Mutating a minibinder against a Paenibacillus DUF2642 protein

The target is a DUF2642 domain-containing protein from Paenibacillus.

Target sequence: MNSNQMFNYNVNQPFPHPPTSHHVVVHPVDPYVVETLKSMIGKYVVLETTRGRIDGCVVDSKPDHVILDVYGKKFFVRISEIVWIMPN

Starting binder sequence: SYIVFEVKRIERISRNVFKVFMLSKEGNRAIVTVSRRERRILEDRFVDPQGRPIGISNPDSVANQIVDIINQ

In silico complex, binder last:
């Protein structure tokens, strides 16, 4: 494709374009990981996240985040940000 | 495992912030807000056909793929 075609409106017959769709590949969190986190409800854990470490009691785990109680406050940690978990 | 989403609508919120609506063949739905400049997800909601949340394990990759589509 040459660079001059943009300013020169070609009389060439355009080729039919096939339908295009824009696709995005998404990897879901493994349901087994979620169930493992749920098995820790009520236990004290140490979480290493991509942004730092947090310690707390596991309150719940949803498909996309885990909830910790840290000194009476609830922290919602995205599972995708967890590097490792150390249960007590 | 993976889910292939088709982008159905892109809504420009600002010069660099886009809200993107996607649907998979299985009926999974997603709304993802991205920063084009930062190539990062700002907000997302992924749900299965029953409306149950889906957690995402590759958010940086998803952001990059979406931004590449936006920049086409």
């Amino acid at each position: 494709m040459n660079s001059n075609q943009m300013f020169n409106y070609n009389v060439n017959q355009p080729f039919p374009h096939p339908p295009t769709s824009h696709h995005v590949v998404v990897h879901p969190v493994d349901p087994y990981v979620v169930e493992t986190l749920k098995s820790m409800i009520g236990k004290y854990v140490v979480l290493e996240t991509t942004r730092g470490r947090i310690d707390g009691c596991v309150v719940d785990s949803k498909p996309d985040h885990v909830i910790l109680d840290v000194y009476g406050k609830k922290f919602f940690v995205r599972i995708s940000e967890i590097v490792w978990i150390m249960p007590n | 495992s993976y889910i292939v989403f088709e982008v159905k609508r892109i809504e420009r919120i600002s010069r660099n912030v886009f809200k993107v609506f996607m649907l998979s063949k299985e009926g999974n739905r997603a709304i993802v807000t991205v920063s084009r400049r930062e190539r990062r997800i700002l907000e997302d909601r992924f749900v299965d056909p029953q409306g149950r949340p889906i957690g995402i394990s590759n958010p940086d990759s998803v952001a990059n793929q979406i931004v590449d589509i936006i920049n086409q």

Every verdict on binding comes from a prediction, and the structures too are computed rather than measured.

Trial 1. Do the binder mutations Gly55Asp and Ser57Glu improve predicted binding, or are they a liability?

Result: They are a predicted liability, so the starting design remains the incumbent, the best so far. In its loop, Gly55 and Ser57 form backbone hydrogen bonds with target Val29 and His27, respectively. The variant cannot be placed reliably. Two acidic side chains may be hard to accommodate where the backbones run so close.

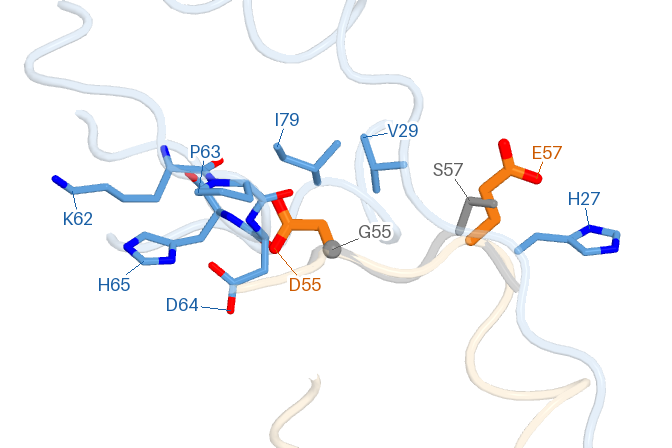
Gly55Asp and Ser57Glu are overlaid on the earlier pose near target His27 and Val29, with old side chains gray, new ones orange and target residues blue. Here and below, any dashes link polar atoms that lie close in one sampled model; the text follows the consensus of the predictions, so the two can differ.

Trial 2. Suppose the binder receives Pro53Leu and Asn58Phe. What happens to predicted binding?

Result: Predicted binding decreases sharply. In the incumbent's loop, Pro53 rests against target Pro63, while Asn58 hydrogen-bonds to the backbone of target Val25 and His27. A phenylalanine side chain cannot make such bonds, but the variant's position is uncertain and either mutation could be responsible.

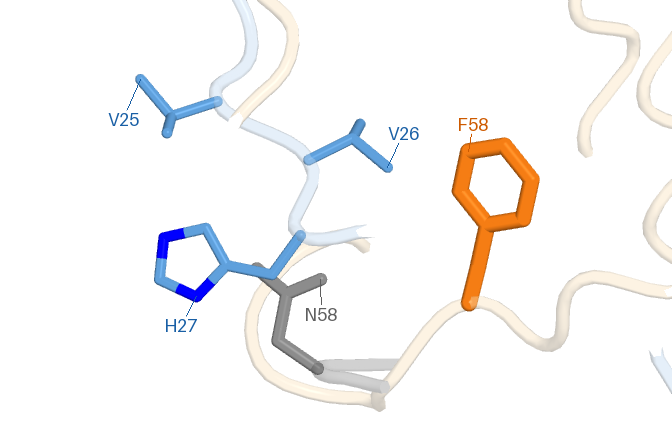
Asn58Phe is overlaid on the earlier pose beside target Val25, Val26 and His27.

Trial 3. Do Ile3His and Ile69Leu impair predicted binding?

Result: No; predicted binding is left about intact, and the incumbent stays. In the binder's first strand, His3 keeps the backbone bond to target Val26 and the contact with Pro28. In the helix, Leu69 still meets target His22 and adds Ser21. Strand pairing uses backbone atoms, which may explain the tolerance at position 3.

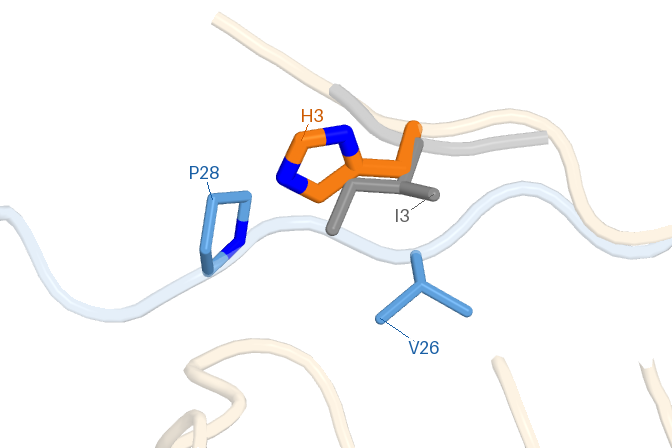
Ile3His is shown with target Val26 and Pro28.

Trial 4. Are Gly55Leu and Ser57Val expected to improve binding, or to be a liability?

Result: They are a predicted liability. The incumbent's loop bonds to target Val29 and His27 give way to an uncertain arrangement. Hydrophobic replacements fare poorly just as acidic ones do, suggesting a problem of size or backbone shape beyond charge.

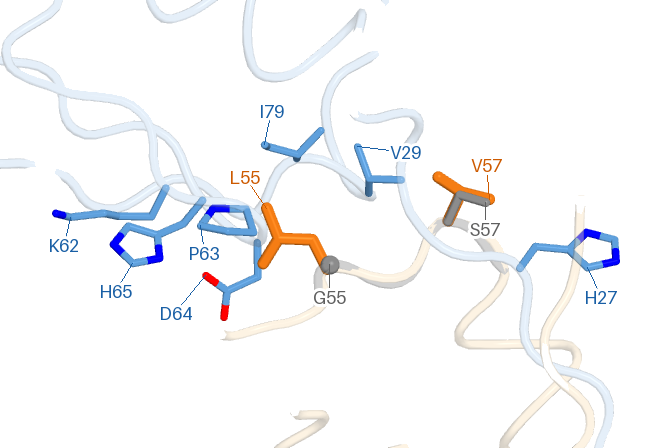
Gly55Leu and Ser57Val are overlaid on the earlier pose near target His27, Val29 and Pro63.

Trial 5. What happens to predicted binding if Glu6Lys is introduced?

Result: Predicted binding stays put, as does the incumbent. Glu6, in the binder's first strand, only grazes target His22 and His23, whereas lysine lies against His23. Neither the closer contact nor the reversed charge seems to matter much.

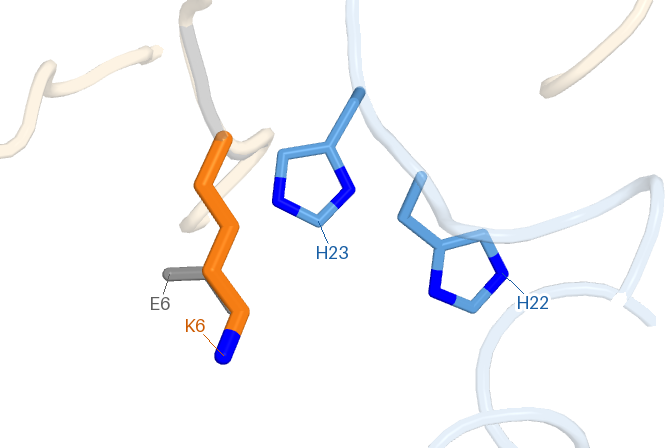
Glu6Lys is shown near target His22 and His23, with the old binder overlaid on the new pose.

Trial 6. Do Tyr2Arg and Arg45Tyr impair modelled binding to the target?

Result: No, they improve predicted binding, and this variant becomes the incumbent. Near the binder's amino terminus, Arg2 leans on target Val25 as tyrosine does, plausibly through its long aliphatic stem. Position 45, in the fourth strand, has no lasting target contact with either residue. The contacts do not explain the gain, and neither mutation can be credited alone.

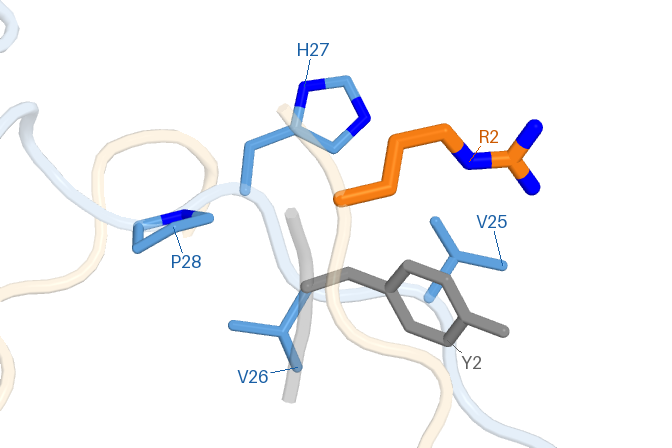
Tyr2Arg is shown beside target Val25 through Pro28.

Trial 7. Does Gly55Thr improve predicted binding, or is it a liability?

Result: It is a predicted liability. Threonine keeps the backbone bond to target Val29 and even adds packing against it, so lost contacts are not the explanation. Glycine can adopt backbone angles that other residues find costly, and this loop may depend on that freedom.

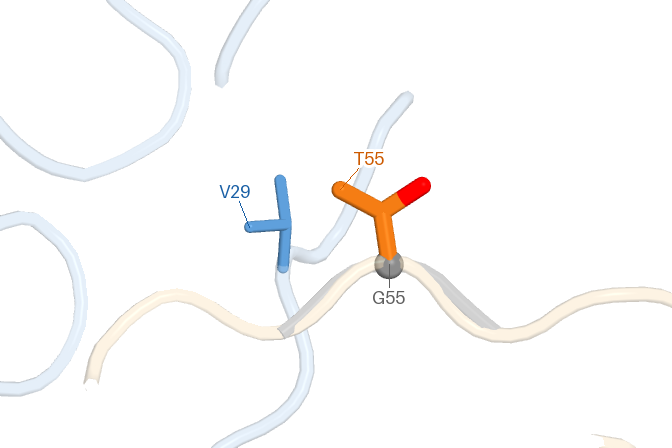
Gly55Thr is shown near target Val29, with the old binder overlaid on the new pose.

Trial 8. Suppose Asn58Ala is introduced. How does predicted binding respond?

Result: Predicted binding falls steeply, and no dependable complex emerges. Alanine lacks the amide with which binder Asn58 can bond to the backbone of target Val25 and His27, and offers less surface to Val26 and His27. This single mutation shows that asparagine matters here, and loss of its polar group would also fit the phenylalanine outcome.

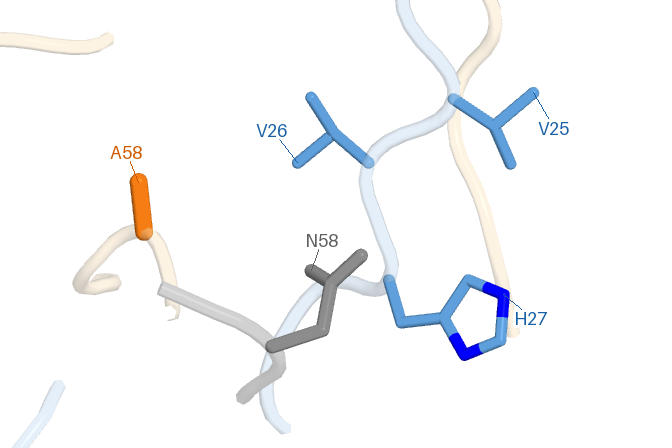
Asn58Ala is overlaid on the earlier pose beside target Val25, Val26 and His27.

Trial 9. Do Ile56Phe and Ser61Asp impair predicted binding?

Result: No, predicted binding improves, and both pass into the new incumbent. Loop residue 56 still sits against target Val26, perhaps covering it better with an aromatic ring. In the helix, Asp61 just brushes target Val25, where serine has no persistent contact. Binder Ser1 also gains a backbone bond to target His27, and binder Phe46 reaches target Pro28. Each mutation's share is unknown.

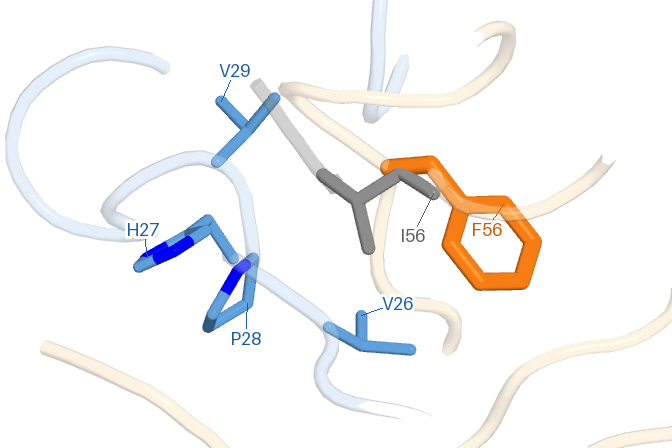
Ile56Phe is shown with target Val26 through Val29.

Trial 10. Do Arg9Gln and Gly55Arg improve computed binding, or are they a liability?

Result: They are a severe predicted liability. First-strand position 9 only skims target Met6 before and after. Arg55 retains the bond to target Val29 and reaches Pro31, but binder Phe46 and Ile54 lose target Pro28, and binder Ser1 loses target His27. A large side chain at 55 may unsettle the surrounding packing.

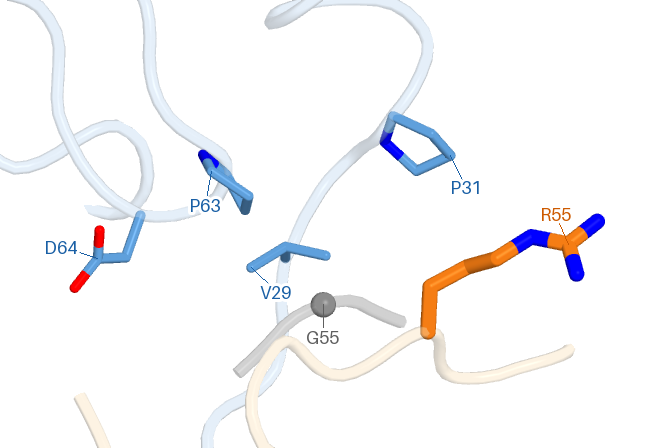
Gly55Arg is shown with target Val29, Pro31, Pro63 and Asp64.

Trial 11. With Leu23Ser introduced, what happens to predicted binding?

Result: Predicted binding decreases greatly. Neither residue at this second-strand position holds a target contact, yet binder Phe21 loses target Met6 and Phe7, and binder Ser1 loses its bond to target His27. The effect looks indirect: leucine may support the binder's fold in a way that small, polar serine cannot.

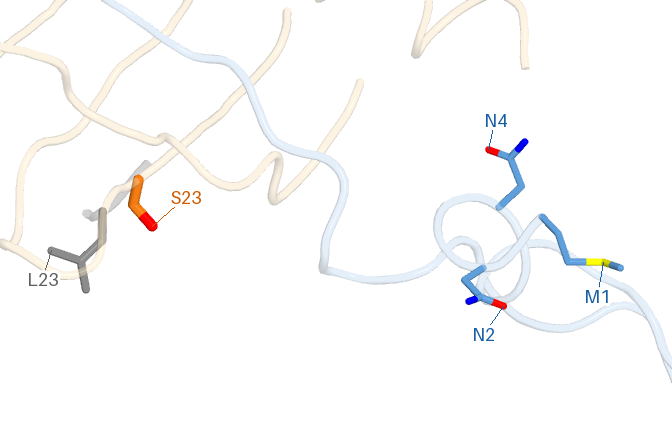
Leu23Ser is shown with target Met1, Asn2 and Asn4.

Trial 12. Does Phe46Tyr impair predicted binding to the target?

Result: No, it improves predicted binding and joins the incumbent. The fourth-strand ring still covers target Val26 and Pro28. Binder Arg52 and Ile54 now touch target Pro31, while binder Ser57 gives up its packing against target Val29. The added hydroxyl shows no hydrogen bond to the target, so it may help by shifting the nearby loop.

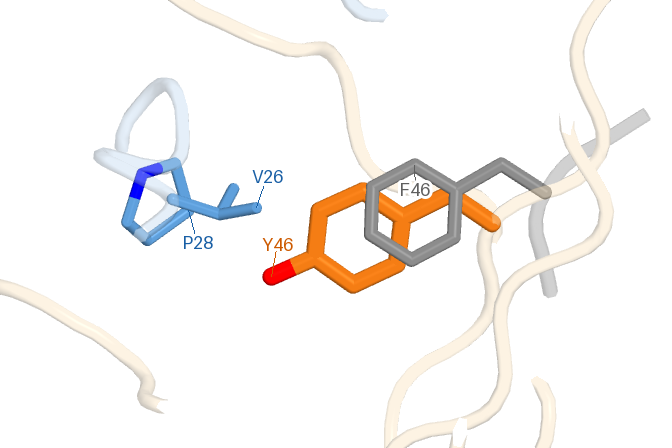
Phe46Tyr is shown with target Val26 and Pro28.

Trial 13. Do Phe5Asp and Tyr46Arg improve predicted binding, or are they a liability?

Result: They are a major predicted liability, leaving the binder without a trustworthy placement. In the incumbent, both rings meet target Val26, with Tyr46 also covering target Pro28 and the Phe5 backbone pairing with target Val24. Charged groups are costly to bury and probably suit this nonpolar patch poorly.

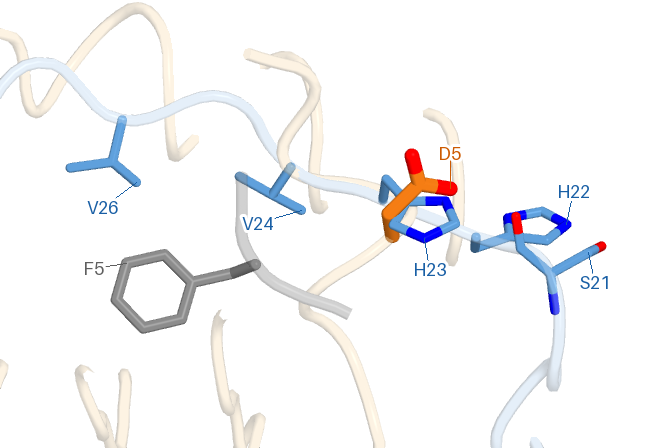
Phe5Asp is overlaid on the earlier pose near target His22, Val24 and Val26.

Trial 14. Suppose the mutations are Arg9Lys and Gly55Val. What happens to modelled binding?

Result: Predicted binding drops sharply, and the docking becomes uncertain. Arg9Lys preserves the charge at a position that scarcely reaches target Met6. Suspicion therefore falls on valine, whose branched side chain may distort the loop where binder Gly55 bonds to target Val29.

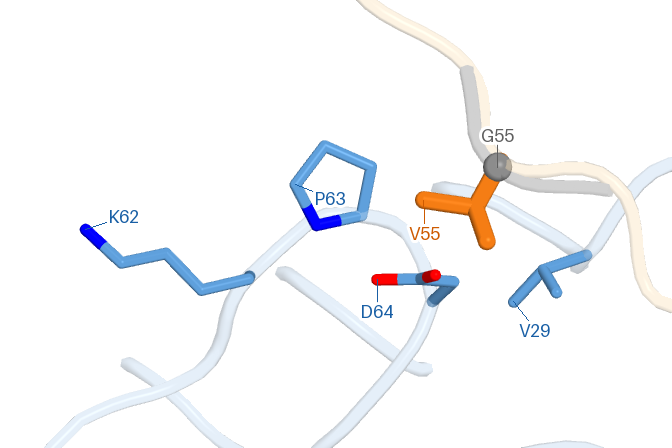
Gly55Val is overlaid on the earlier pose near target Val29, Pro63 and Asp64.

Trial 15. Do Ser57Trp and Gln65Ile impair predicted binding?

Result: Yes, predicted binding is badly impaired, with no reliable arrangement of the chains. The incumbent's Ser57 hydrogen-bonds to the backbone of target His27, and its helical Gln65 lies over target Val24 and Val25 while bonding to the Val25 backbone. Tryptophan may crowd the loop, and isoleucine has no polar group to replace the amide; either could cause the loss.

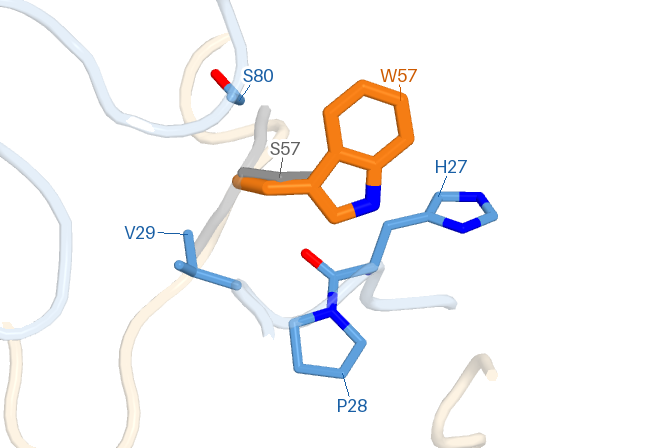
Ser57Trp is overlaid on the earlier pose near target His27, Val29 and Ser80.

Trial 16. Are Ile3Val and Ile10Phe predicted to improve binding, or to be a liability?

Result: Neither; they are about neutral in the prediction and are not kept. Val3 preserves the backbone bond to target Val26 and the packing against Pro28. Farther along the same strand, position 10 has no steady target partner in either form. A new contact between binder Ile31 and target Phe7 brings no evident benefit.

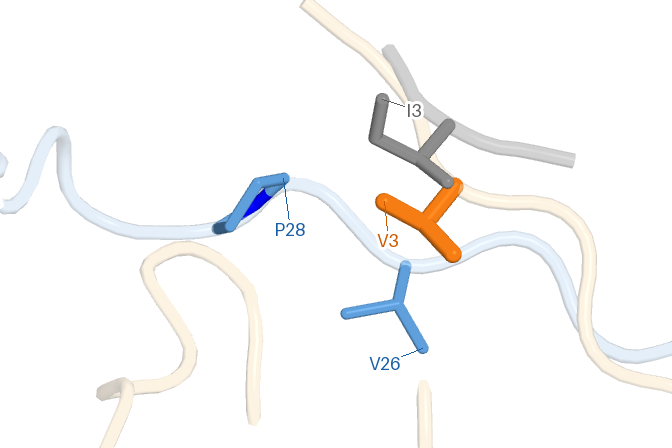
Ile3Val is shown with target Val26 and Pro28.

Trial 17. What becomes of predicted binding with Ser1His and Gly55Lys?

Result: Predicted binding decreases greatly. The incumbent's Ser1 and Gly55 make backbone bonds to target His27 and Val29, but the variant's placement is too doubtful to assign contacts. The outcome fits a need for glycine at 55, although His1 may contribute.

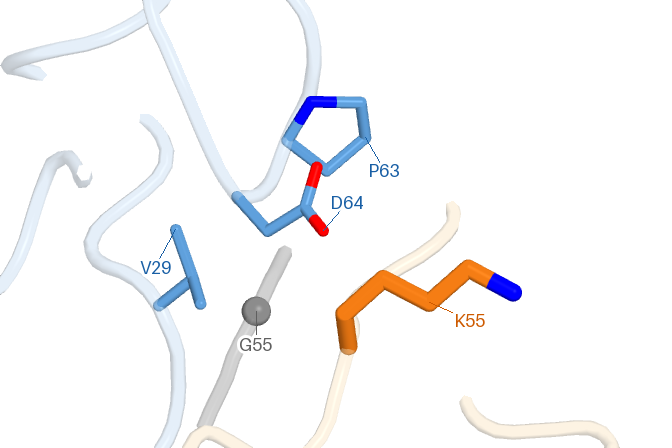
Gly55Lys is shown with target Val29, Pro63 and Asp64.

Trial 18. Do Phe5Met and Ile10Arg impair computed binding?

Result: Yes, predicted binding is impaired. Met5 keeps the backbone bond to target Val24 and the contact with Val26, while position 10 still lacks a stable partner. Binder Arg52 and Ile54 lose target Pro31, though binder Pro53 gains target Pro63. Flexible methionine may fill the space less well than a ring, or arginine may disturb the strand.

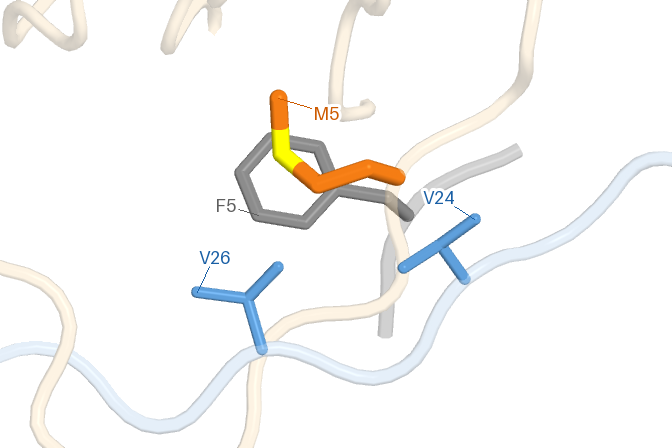
Phe5Met is shown with target Val24 and Val26.

Trial 19. Do Gly55Ile and Phe56Leu improve predicted binding, or are they a liability?

Result: They are a large predicted liability, and the complex cannot be modelled with confidence. The pair puts a branched residue where the loop bonds to target Val29 and removes a ring from target Val26. Loop strain and poorer packing are both plausible.

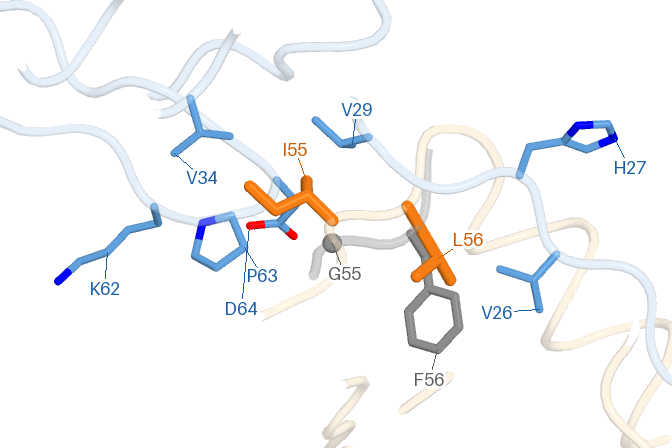
Gly55Ile and Phe56Leu are overlaid on the earlier pose near target Val26, Val29 and Pro63.

The best design overall is the incumbent from trial 12, carrying Tyr2Arg, Arg45Tyr, Phe46Tyr, Ile56Phe and Ser61Asp. Its predicted binding is far better than that of the starting design, and its interface is modelled with confidence.

Final binder sequence: SRIVFEVKRIERISRNVFKVFMLSKEGNRAIVTVSRRERRILEDYYVDPQGRPIGFSNPDDVANQIVDIINQ

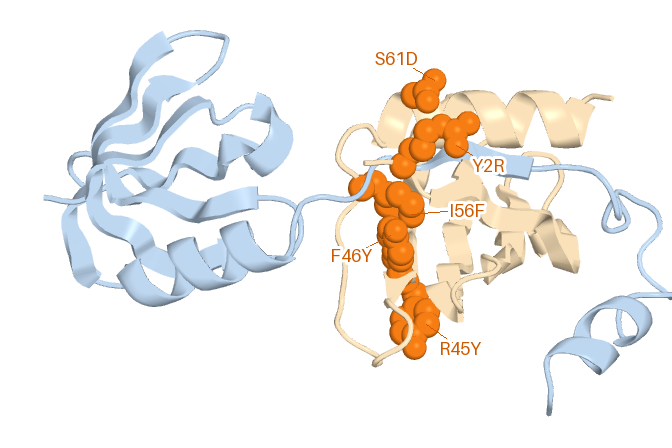
The whole final complex is shown with the target pale blue, the binder pale orange and side chains that differ from the start as orange spheres.

The predictions favor a binder that satisfies the target's backbone from His22 to Val29. Binder Ile3, Phe5 and Val7 pair with target Val26, Val24 and His22, while binder Gly55 and Ser57 pair with target Val29 and His27. Around target Val26 and Pro28, they favor aromatic side chains: tyrosine over phenylalanine at binder position 46 and, on the weaker evidence of paired mutations, phenylalanine at 5 and 56.

In the binder's loop, they favor glycine at 55, where every variant with a replacement fares worse, and asparagine at 58, although in the final model that residue only rests against target His27. Small, polar Ser57 and the amide of Gln65 also appear worth keeping, as does hydrophobic Leu23, despite its lack of steady target contact. Binder positions 3, 6 and 69 tolerate the replacements tried. The changes to avoid, by these predictions, are adding a side chain at 55, putting charges in place of the rings around target Val26, removing polar groups that reach the target's backbone, and trading the leucine at 23 for a small polar residue.